Antibody Fv variants against the extended synaptotagmin-3 C2 domain

Target, the C2 domain of Xenopus tropicalis extended synaptotagmin-3: MTGEVEVSVRYASLRRCLVVLINSCRNLIQCSSNGADPYVRIYLLPDRKWSGRKKTSVKRKTLNPQYNERFEFLVSQEEAKKRMLDVAVKNNRGFGSHERKELGKVLVDLSCDDLVKGFTKWF

Starting Fv, with VH and VL each numbered sequentially: VH: EVQLVQSGAEVKKPGASVKVSCKASGYTLPNDQDHWVRQAPGQGLEWIGGINPNSGKTVYRRKFQGRVTMTADTSTSTVYMELSSLRSEDTAVYYCARVSYFFPRTVWGQGTLVTVSS VL: DVQVTQSPSSLSASVGDRVTITCRSSQSLINKYGEDFLSWYLHKPGKAPQLLIYETSDRASGVPDRFSGSGSGTDFTLTISSLQPEDFATYYCMQASKSTLTFGQGTKVEIK

Backbone model:
Amino acid sequence: MTGEVEVSVRYASLRRCLVVLINSCRNLIQCSSNGADPYVRIYLLPDRKWSGRKKTSVKRKTLNPQYNERFEFLVSQEEAKKRMLDVAVKNNRGFGSHERKELGKVLVDLSCDDLVKGFTKWF
Amino acid sequence: EVQLVQSGAEVKKPGASVKVSCKASGYTLPNDQDHWVRQAPGQGLEWIGGINPNSGKTVYRRKFQGRVTMTADTSTSTVYMELSSLRSEDTAVYYCARVSYFFPRTVWGQGTLVTVSS
Amino acid sequence: DVQVTQSPSSLSASVGDRVTITCRSSQSLINKYGEDFLSWYLHKPGKAPQLLIYETSDRASGVPDRFSGSGSGTDFTLTISSLQPEDFATYYCMQASKSTLTFGQGTKVEIK
């Protein structure tokens, strides 16, 4: 597997929320002759309920999608630092398709000394 | 983290042009903007204009329109500011600064002294 | 477009004094996410501006806690709770919310 996802994270002190940007993916696995139709799905663990699920739009026919899509989680900074982001790249396939659904998965550690400063990283 | 490194000091005669470079290391987000700011001796900070290093879109302060051109080279992660028809009052330290709309803080280059003298 | 006005333009103070500087914007600086891109800088001649406060109230790394920022929308304040010798400098507010950089005119803090 050669795919990567670029994720930016910071804590917004005034608004008391964790802010996550899904910027882009690169070098995703090909699912058809036209590449894949990828989207990114996010949980702030341990919450895996539908109500806490975030996802990007679907980008069609690409292995290098550009999203620049922002998500917010209402948590305290102290609570956020105890948690991880579950980030998965999925292929939006037709019902009954044999195409690969999951393109990659990463756990993003939020136990950072200065989450207000934040970070950007490829995973 | 992002770092900005500018080209070295320049000495120019009135009527000439100067082109200052600003090379970024680290990441660039889609909505980042690189701005140019100068300080003449004894003066405050003066914004000149800005450029999105990804799209190349520019905005110039009205005072500098017609004399300033900003360009971006994405292959080298470098932004340029060219100021033409130089006068003695253009003598200043020129800074580039990156503003990120996701990380609401600004990173500054080290500054480039431009001296305009006859 | 967006104008920011600092007050006062200068002040004289002694070490240990509490100093307050205000910045008023001609337009609300709140973006579509509810964020302000209002920052405060310390600037000394011949040096790059030093970031003190970003997003209205967040201190930059290594900035002492005697520096604090507050406000929202159009009215912002930088407070230095106990002025130190290294704090004599010119202070700027800066907005970056609207695709331009706009600086206040500066507040020179001088030794009394």

Every structure and every effect on binding described here is a computed prediction, not a measurement.

Design 1. With VH Tyr27 to Ile and VL Tyr33 to Trp included, the binder is predicted to fall far short of the incumbent, here the starting Fv. In the incumbent, VH Tyr27 in CDR-H1 rests against target Thr120. VL Tyr33 in CDR-L1 lies against target Arg70 and makes a backbone hydrogen bond to target Arg15. The variant cannot be placed reliably, so its contacts are unknown. Either the lost ring in VH or the larger ring in VL could be responsible, and neither edit is kept.

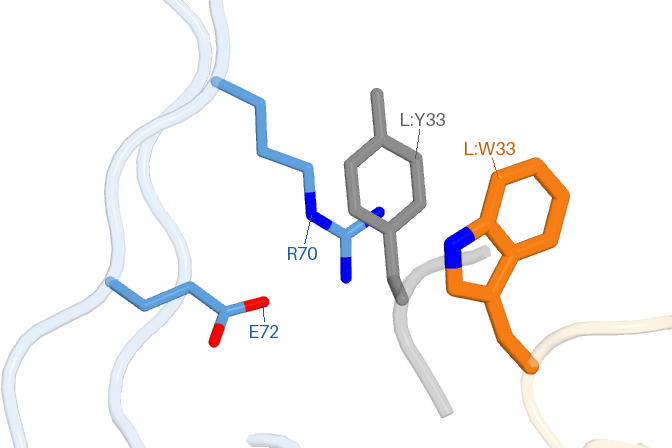
VL Tyr33 to Trp, with the old side chain in gray, the new one in orange, and target Arg70 and Glu72 in blue. Here and below, any dashes link polar atoms that lie close in one sampled model; the text goes by what most predictions agree on, which may be fewer bonds.

Design 2. Predicted affinity following VL Tyr33 to Gln turns out about the same. Gln keeps both the backbone hydrogen bond to target Arg15 and the contact with target Arg70, which suggests that the ring is dispensable in this background. The incumbent stays, with Tyr.

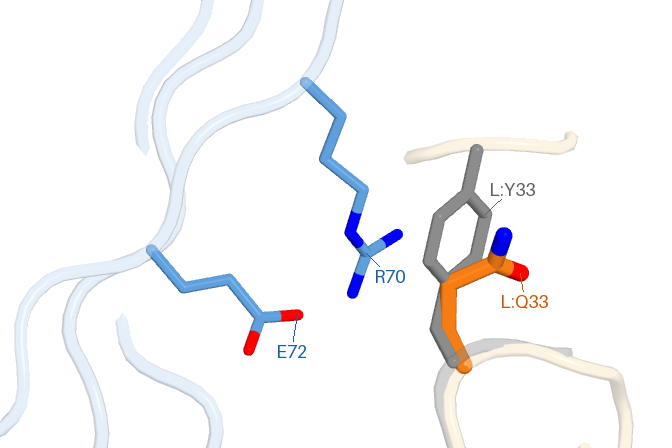
VL Tyr33 to Gln, shown with target Arg70 and Glu72.

Design 3. The edits are VH Tyr27 to Phe and VH Phe103 to Met; the binder is now expected to bind far less readily. The first removes only a hydroxyl from the ring beside target Thr120. The second puts a flexible chain in place of a CDR-H3 ring that sits against target Ser8, Arg10, Gly118 and Phe119. Losing that ring seems the likelier cause, but the edits come together and no dependable pose emerges. Both are dropped.

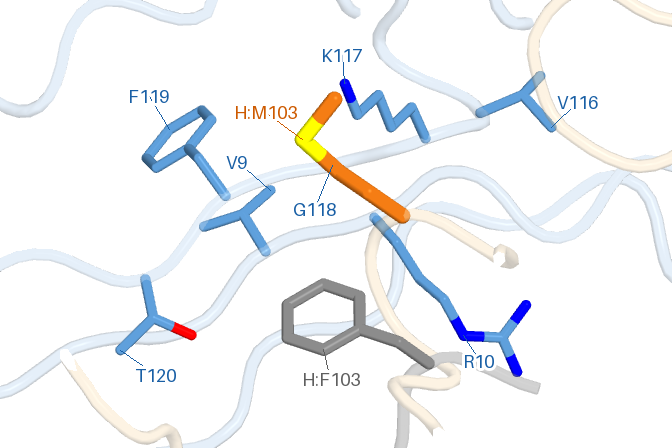
VH Phe103 to Met, shown with target Val9, Arg10 and the stretch from Val116 to Thr120.

Design 4. The variant carries VL Ser57 to Ile; modelled affinity increases relative to the incumbent. Ser at this CDR-L2 position only grazes Leu14, in a target loop, whereas Ile packs against it. A larger nonpolar side chain probably covers the leucine better than a small polar one can. This design becomes the incumbent.

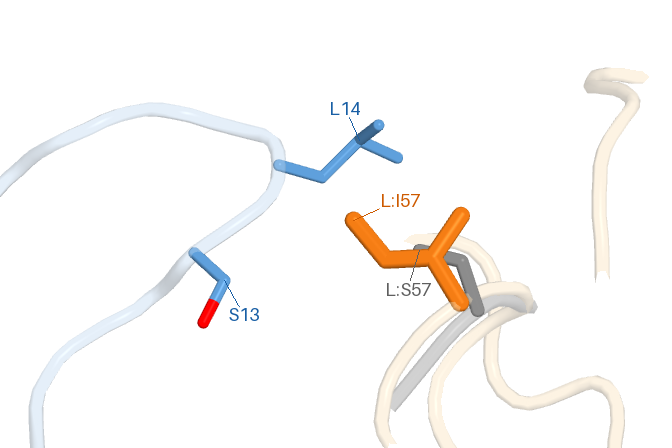
VL Ser57 to Ile, shown with target Ser13 and Leu14.

Design 5. Against the target, the variant with VH Tyr101 to Asp and VL Thr56 to Val is predicted to perform better than the incumbent. VH Tyr101 in CDR-H3 brushes target Leu21, Asn68 and Arg70, and Asp retains only a slight contact with Arg70. VL Thr56 in CDR-L2 has no steady partner, while Val reaches target Leu14. The gain may come from more nonpolar cover on that leucine, or from a negative charge near the arginine, although no salt bridge appears. The contributions cannot be separated, and both edits carry forward.

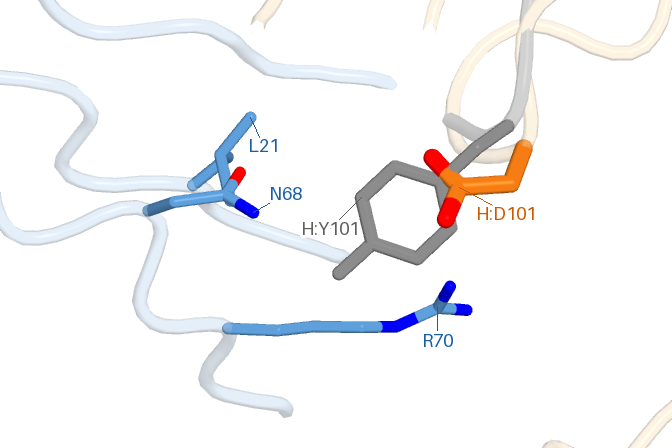
VH Tyr101 to Asp, shown with target Leu21, Asn68 and Arg70.

Design 6. Note on VL Gly34 to Asn: it greatly weakens predicted affinity. This CDR-L1 glycine hardly meets target Arg15, and the variant has no trustworthy pose, so contacts do not explain the loss. Glycine may permit a backbone turn that positions its neighbours, VL Tyr33 and Glu35. The edit is not kept.

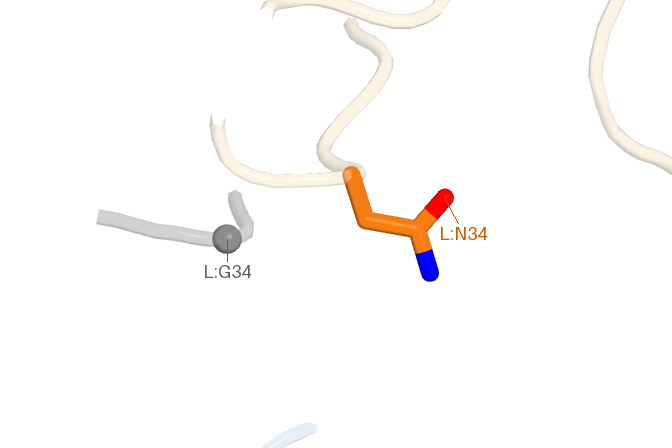
Close-up of VL Gly34 to Asn.

Design 7. As long as VH Phe102 to Tyr and VL Ile57 to Pro are included, the binder is expected to underperform the incumbent by a wide margin. VH Phe102 in CDR-H3 nestles among target strand residues Ser8, Val9, Arg10, Val19, Val20 and Leu21, with a backbone hydrogen bond to Arg10. VL Ile57 covers target Leu14. The variant's placement is uncertain. An added hydroxyl might fit poorly in the snug VH site, or proline might distort CDR-L2. Neither edit is retained.

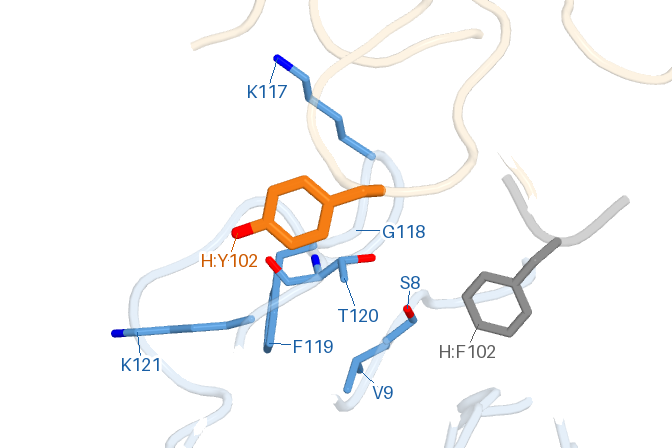
VH Phe102 to Tyr, shown with target Ser8, Val9 and the stretch from Lys117 to Lys121.

Design 8. Computed affinity following VH Leu29 to Val turns out far lower. Leu in CDR-H1 leans on target Leu21, and the Val variant yields no reliable complex. The shorter, beta-branched side chain might lose that reach, or it might alter the shape of the loop itself. The incumbent keeps Leu.

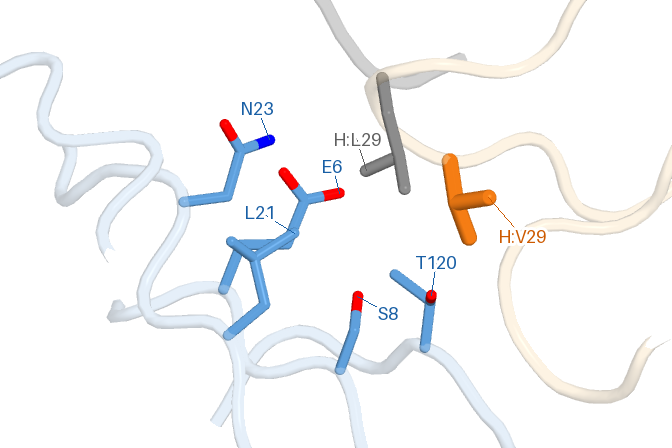
VH Leu29 to Val, shown with target Glu6, Ser8, Leu21, Asn23 and Thr120.

Design 9. The edit is VL Tyr33 to Trp, this time alone; the binder is now predicted to bind far less readily. No firm pose shows what becomes of the contacts with target Arg15 and Arg70, but the indole may be too bulky for the site. This edit could account for the outcome of design 1, though that does not show VH Tyr27 to Ile to be harmless. Tyr stays.

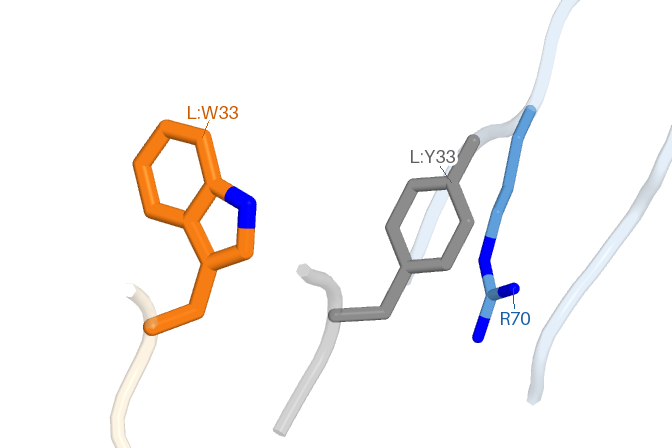
VL Tyr33 to Trp, shown with target Arg70.

Design 10. The variant carries VH Pro104 to Asp; modelled affinity drops sharply relative to the incumbent. Pro in CDR-H3 sits against target Arg10. Asp could in principle pair with that arginine, yet the variant has no well-defined binding mode. Proline's rigidity probably helps hold VH Phe102 and Phe103 in place, and the arginine already has acidic partners in VL Glu35 and Glu55. The edit is dropped.

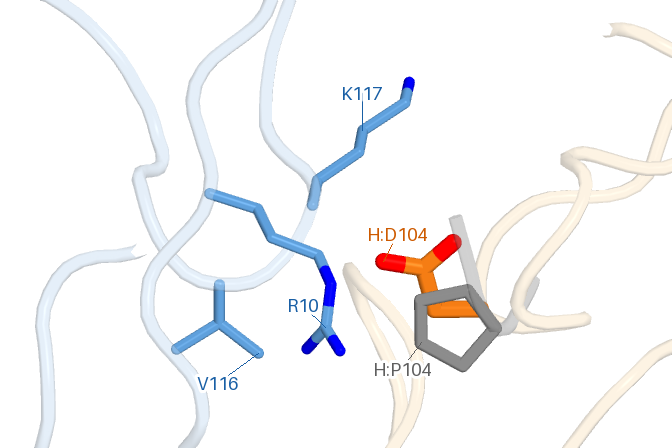
VH Pro104 to Asp, shown with target Arg10, Val116 and Lys117.

Design 11. Against the target, the variant with VH Phe102 to Tyr and VL Glu35 to Arg is predicted to perform far worse than the incumbent. VL Glu35 in CDR-L1 forms salt bridges with target Arg10, Arg15 and Arg70, so reversing its charge likely turns attraction into repulsion. The new VH hydroxyl may also disturb packing on the target's strands. With no credible pose and two edits at once, the cause stays open. The incumbent is unchanged.

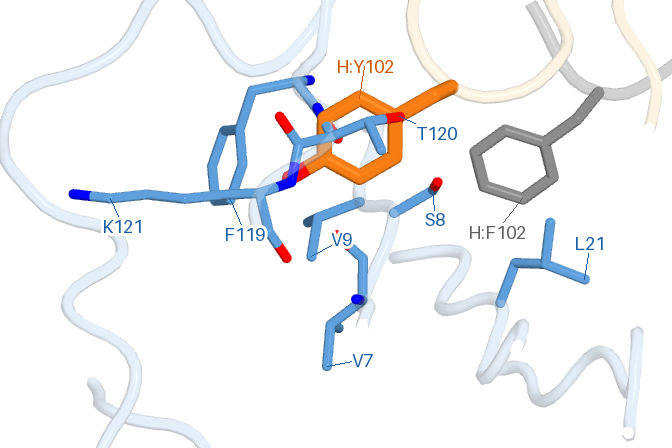
VH Phe102 to Tyr, shown with target residues including Ser8, Val9, Leu21 and Phe119.

Design 12. Note on VL Tyr33 to Asp: it severely weakens computed affinity. Although Tyr lies against the positive target Arg70, an acid in its place gives no dependable pose. Asp may be too short to reproduce the packing, and it adds charge close to VL Glu35. The edit is not carried forward.

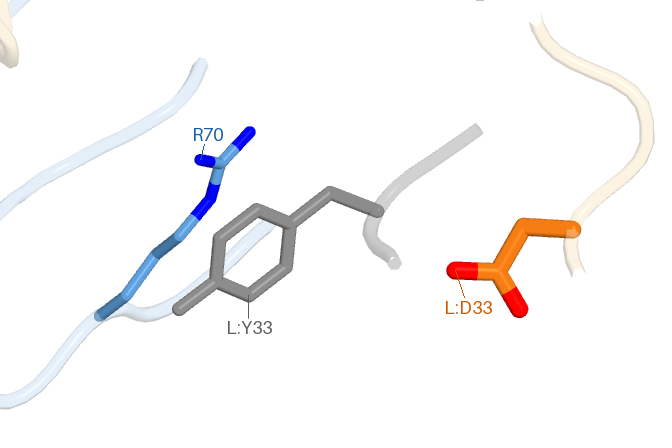
VL Tyr33 to Asp, shown with target Arg70.

Design 13. With VL Tyr33 to Gln included in the current background, the binder is expected to trail the incumbent by a long way. The pose shifts, and Gln makes a backbone hydrogen bond to target Arg48 in place of the contacts with target Arg15 and Arg70. Packing is also lost between VH Tyr27 and target Thr120, VH Leu29 and target Leu21, and VH Phe103 and target Arg10. The same edit is neutral in design 2, so tolerance of Gln appears to depend on the rest of the binder, for reasons the contacts do not reveal. Tyr remains.

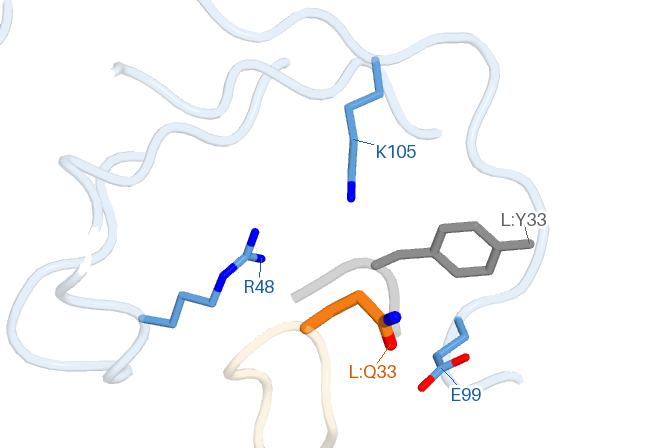
VL Tyr33 to Gln, shown with target Arg48, Glu99 and Lys105.

Design 14. Predicted affinity following VL Asp58 to Val turns out higher. Asp in CDR-L2 hydrogen bonds to target Ser13 and touches target Val116. Val gives up the bond and keeps the contact, plausibly as a better match for a nonpolar partner. Elsewhere, VL Glu55 gains packing against target Leu14, while VL Glu35 loses its salt bridge to target Arg15. VH Leu29 also leaves target Leu21, which suggests that this contact alone does not explain design 8. This design becomes the incumbent.

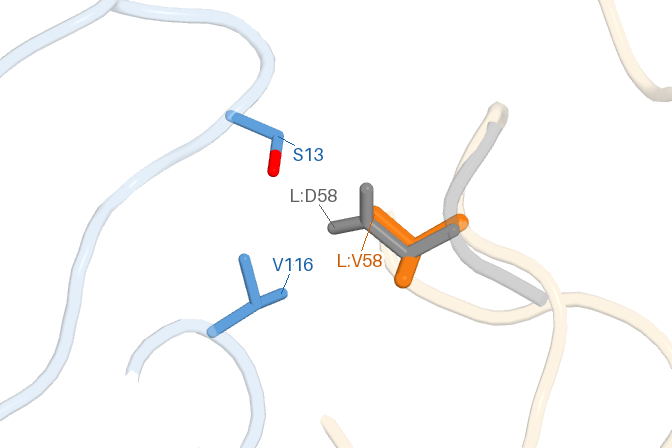
VL Asp58 to Val, shown with target Ser13 and Val116.

Design 15. The edits are VH Phe103 to Thr and VH Pro104 to Asp; the binder is now modelled to bind far less readily. Both original residues press against target Arg10, and the ring also meets target Ser8, Gly118 and Phe119. The variant adopts a different pose, in which Thr skims target Lys55 and Asp forms salt bridges with target Arg53 and Lys55. These new pairs apparently cannot replace the original CDR-H3 packing. Neither edit is kept.

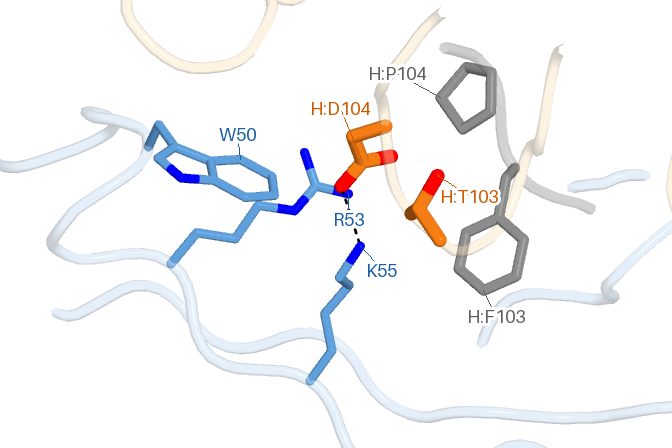
VH Phe103 to Thr and VH Pro104 to Asp, shown with target Trp50, Arg53 and Lys55.

The best overall is design 14, which combines VH Tyr101 to Asp with VL Thr56 to Val, Ser57 to Ile and Asp58 to Val. It is predicted to bind far better than the start, and its interface is modelled with confidence.

Final sequence: VH: EVQLVQSGAEVKKPGASVKVSCKASGYTLPNDQDHWVRQAPGQGLEWIGGINPNSGKTVYRRKFQGRVTMTADTSTSTVYMELSSLRSEDTAVYYCARVSDFFPRTVWGQGTLVTVSS VL: DVQVTQSPSSLSASVGDRVTITCRSSQSLINKYGEDFLSWYLHKPGKAPQLLIYEVIVRASGVPDRFSGSGSGTDFTLTISSLQPEDFATYYCMQASKSTLTFGQGTKVEIK

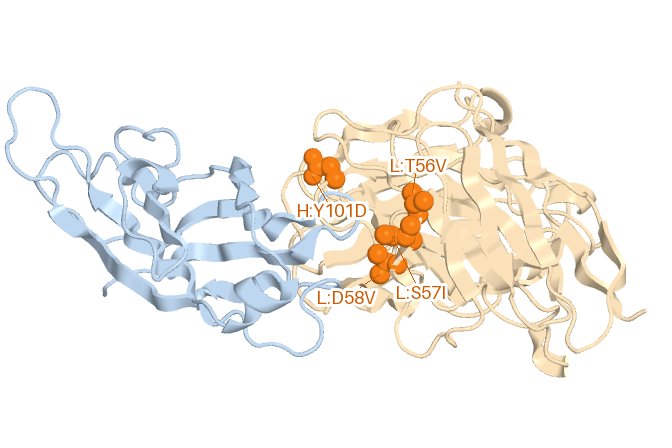
The whole final complex, with the target in pale blue, the binder in pale orange and side chains that differ from the start as orange spheres.

The predictions favor a binder that sets aromatic VH Phe102 and Phe103, followed by rigid VH Pro104, against the target's strands around Arg10. They favor acids at VL 35 and 55, both paired with target Arg10 and the former also with target Arg70. Every improvement includes a new nonpolar side chain in CDR-L2: VL Ile57 on target Leu14 and VL Val58 on target Val116 each help as single edits, while VL Val56 is tested only alongside VH Asp101.

The predictions also favor keeping VL Tyr33, VL Gly34 and VH Leu29, even where direct contact is slight. They disfavor Asp at VL 33 or VH 104 despite the nearby target arginines, as well as Trp at VL 33, where Gln is unreliable. Replacing VH Tyr27 or either CDR-H3 phenylalanine, reversing the charge of VL Glu35, or putting proline at VL 57 also looks risky, though that evidence comes only from paired edits.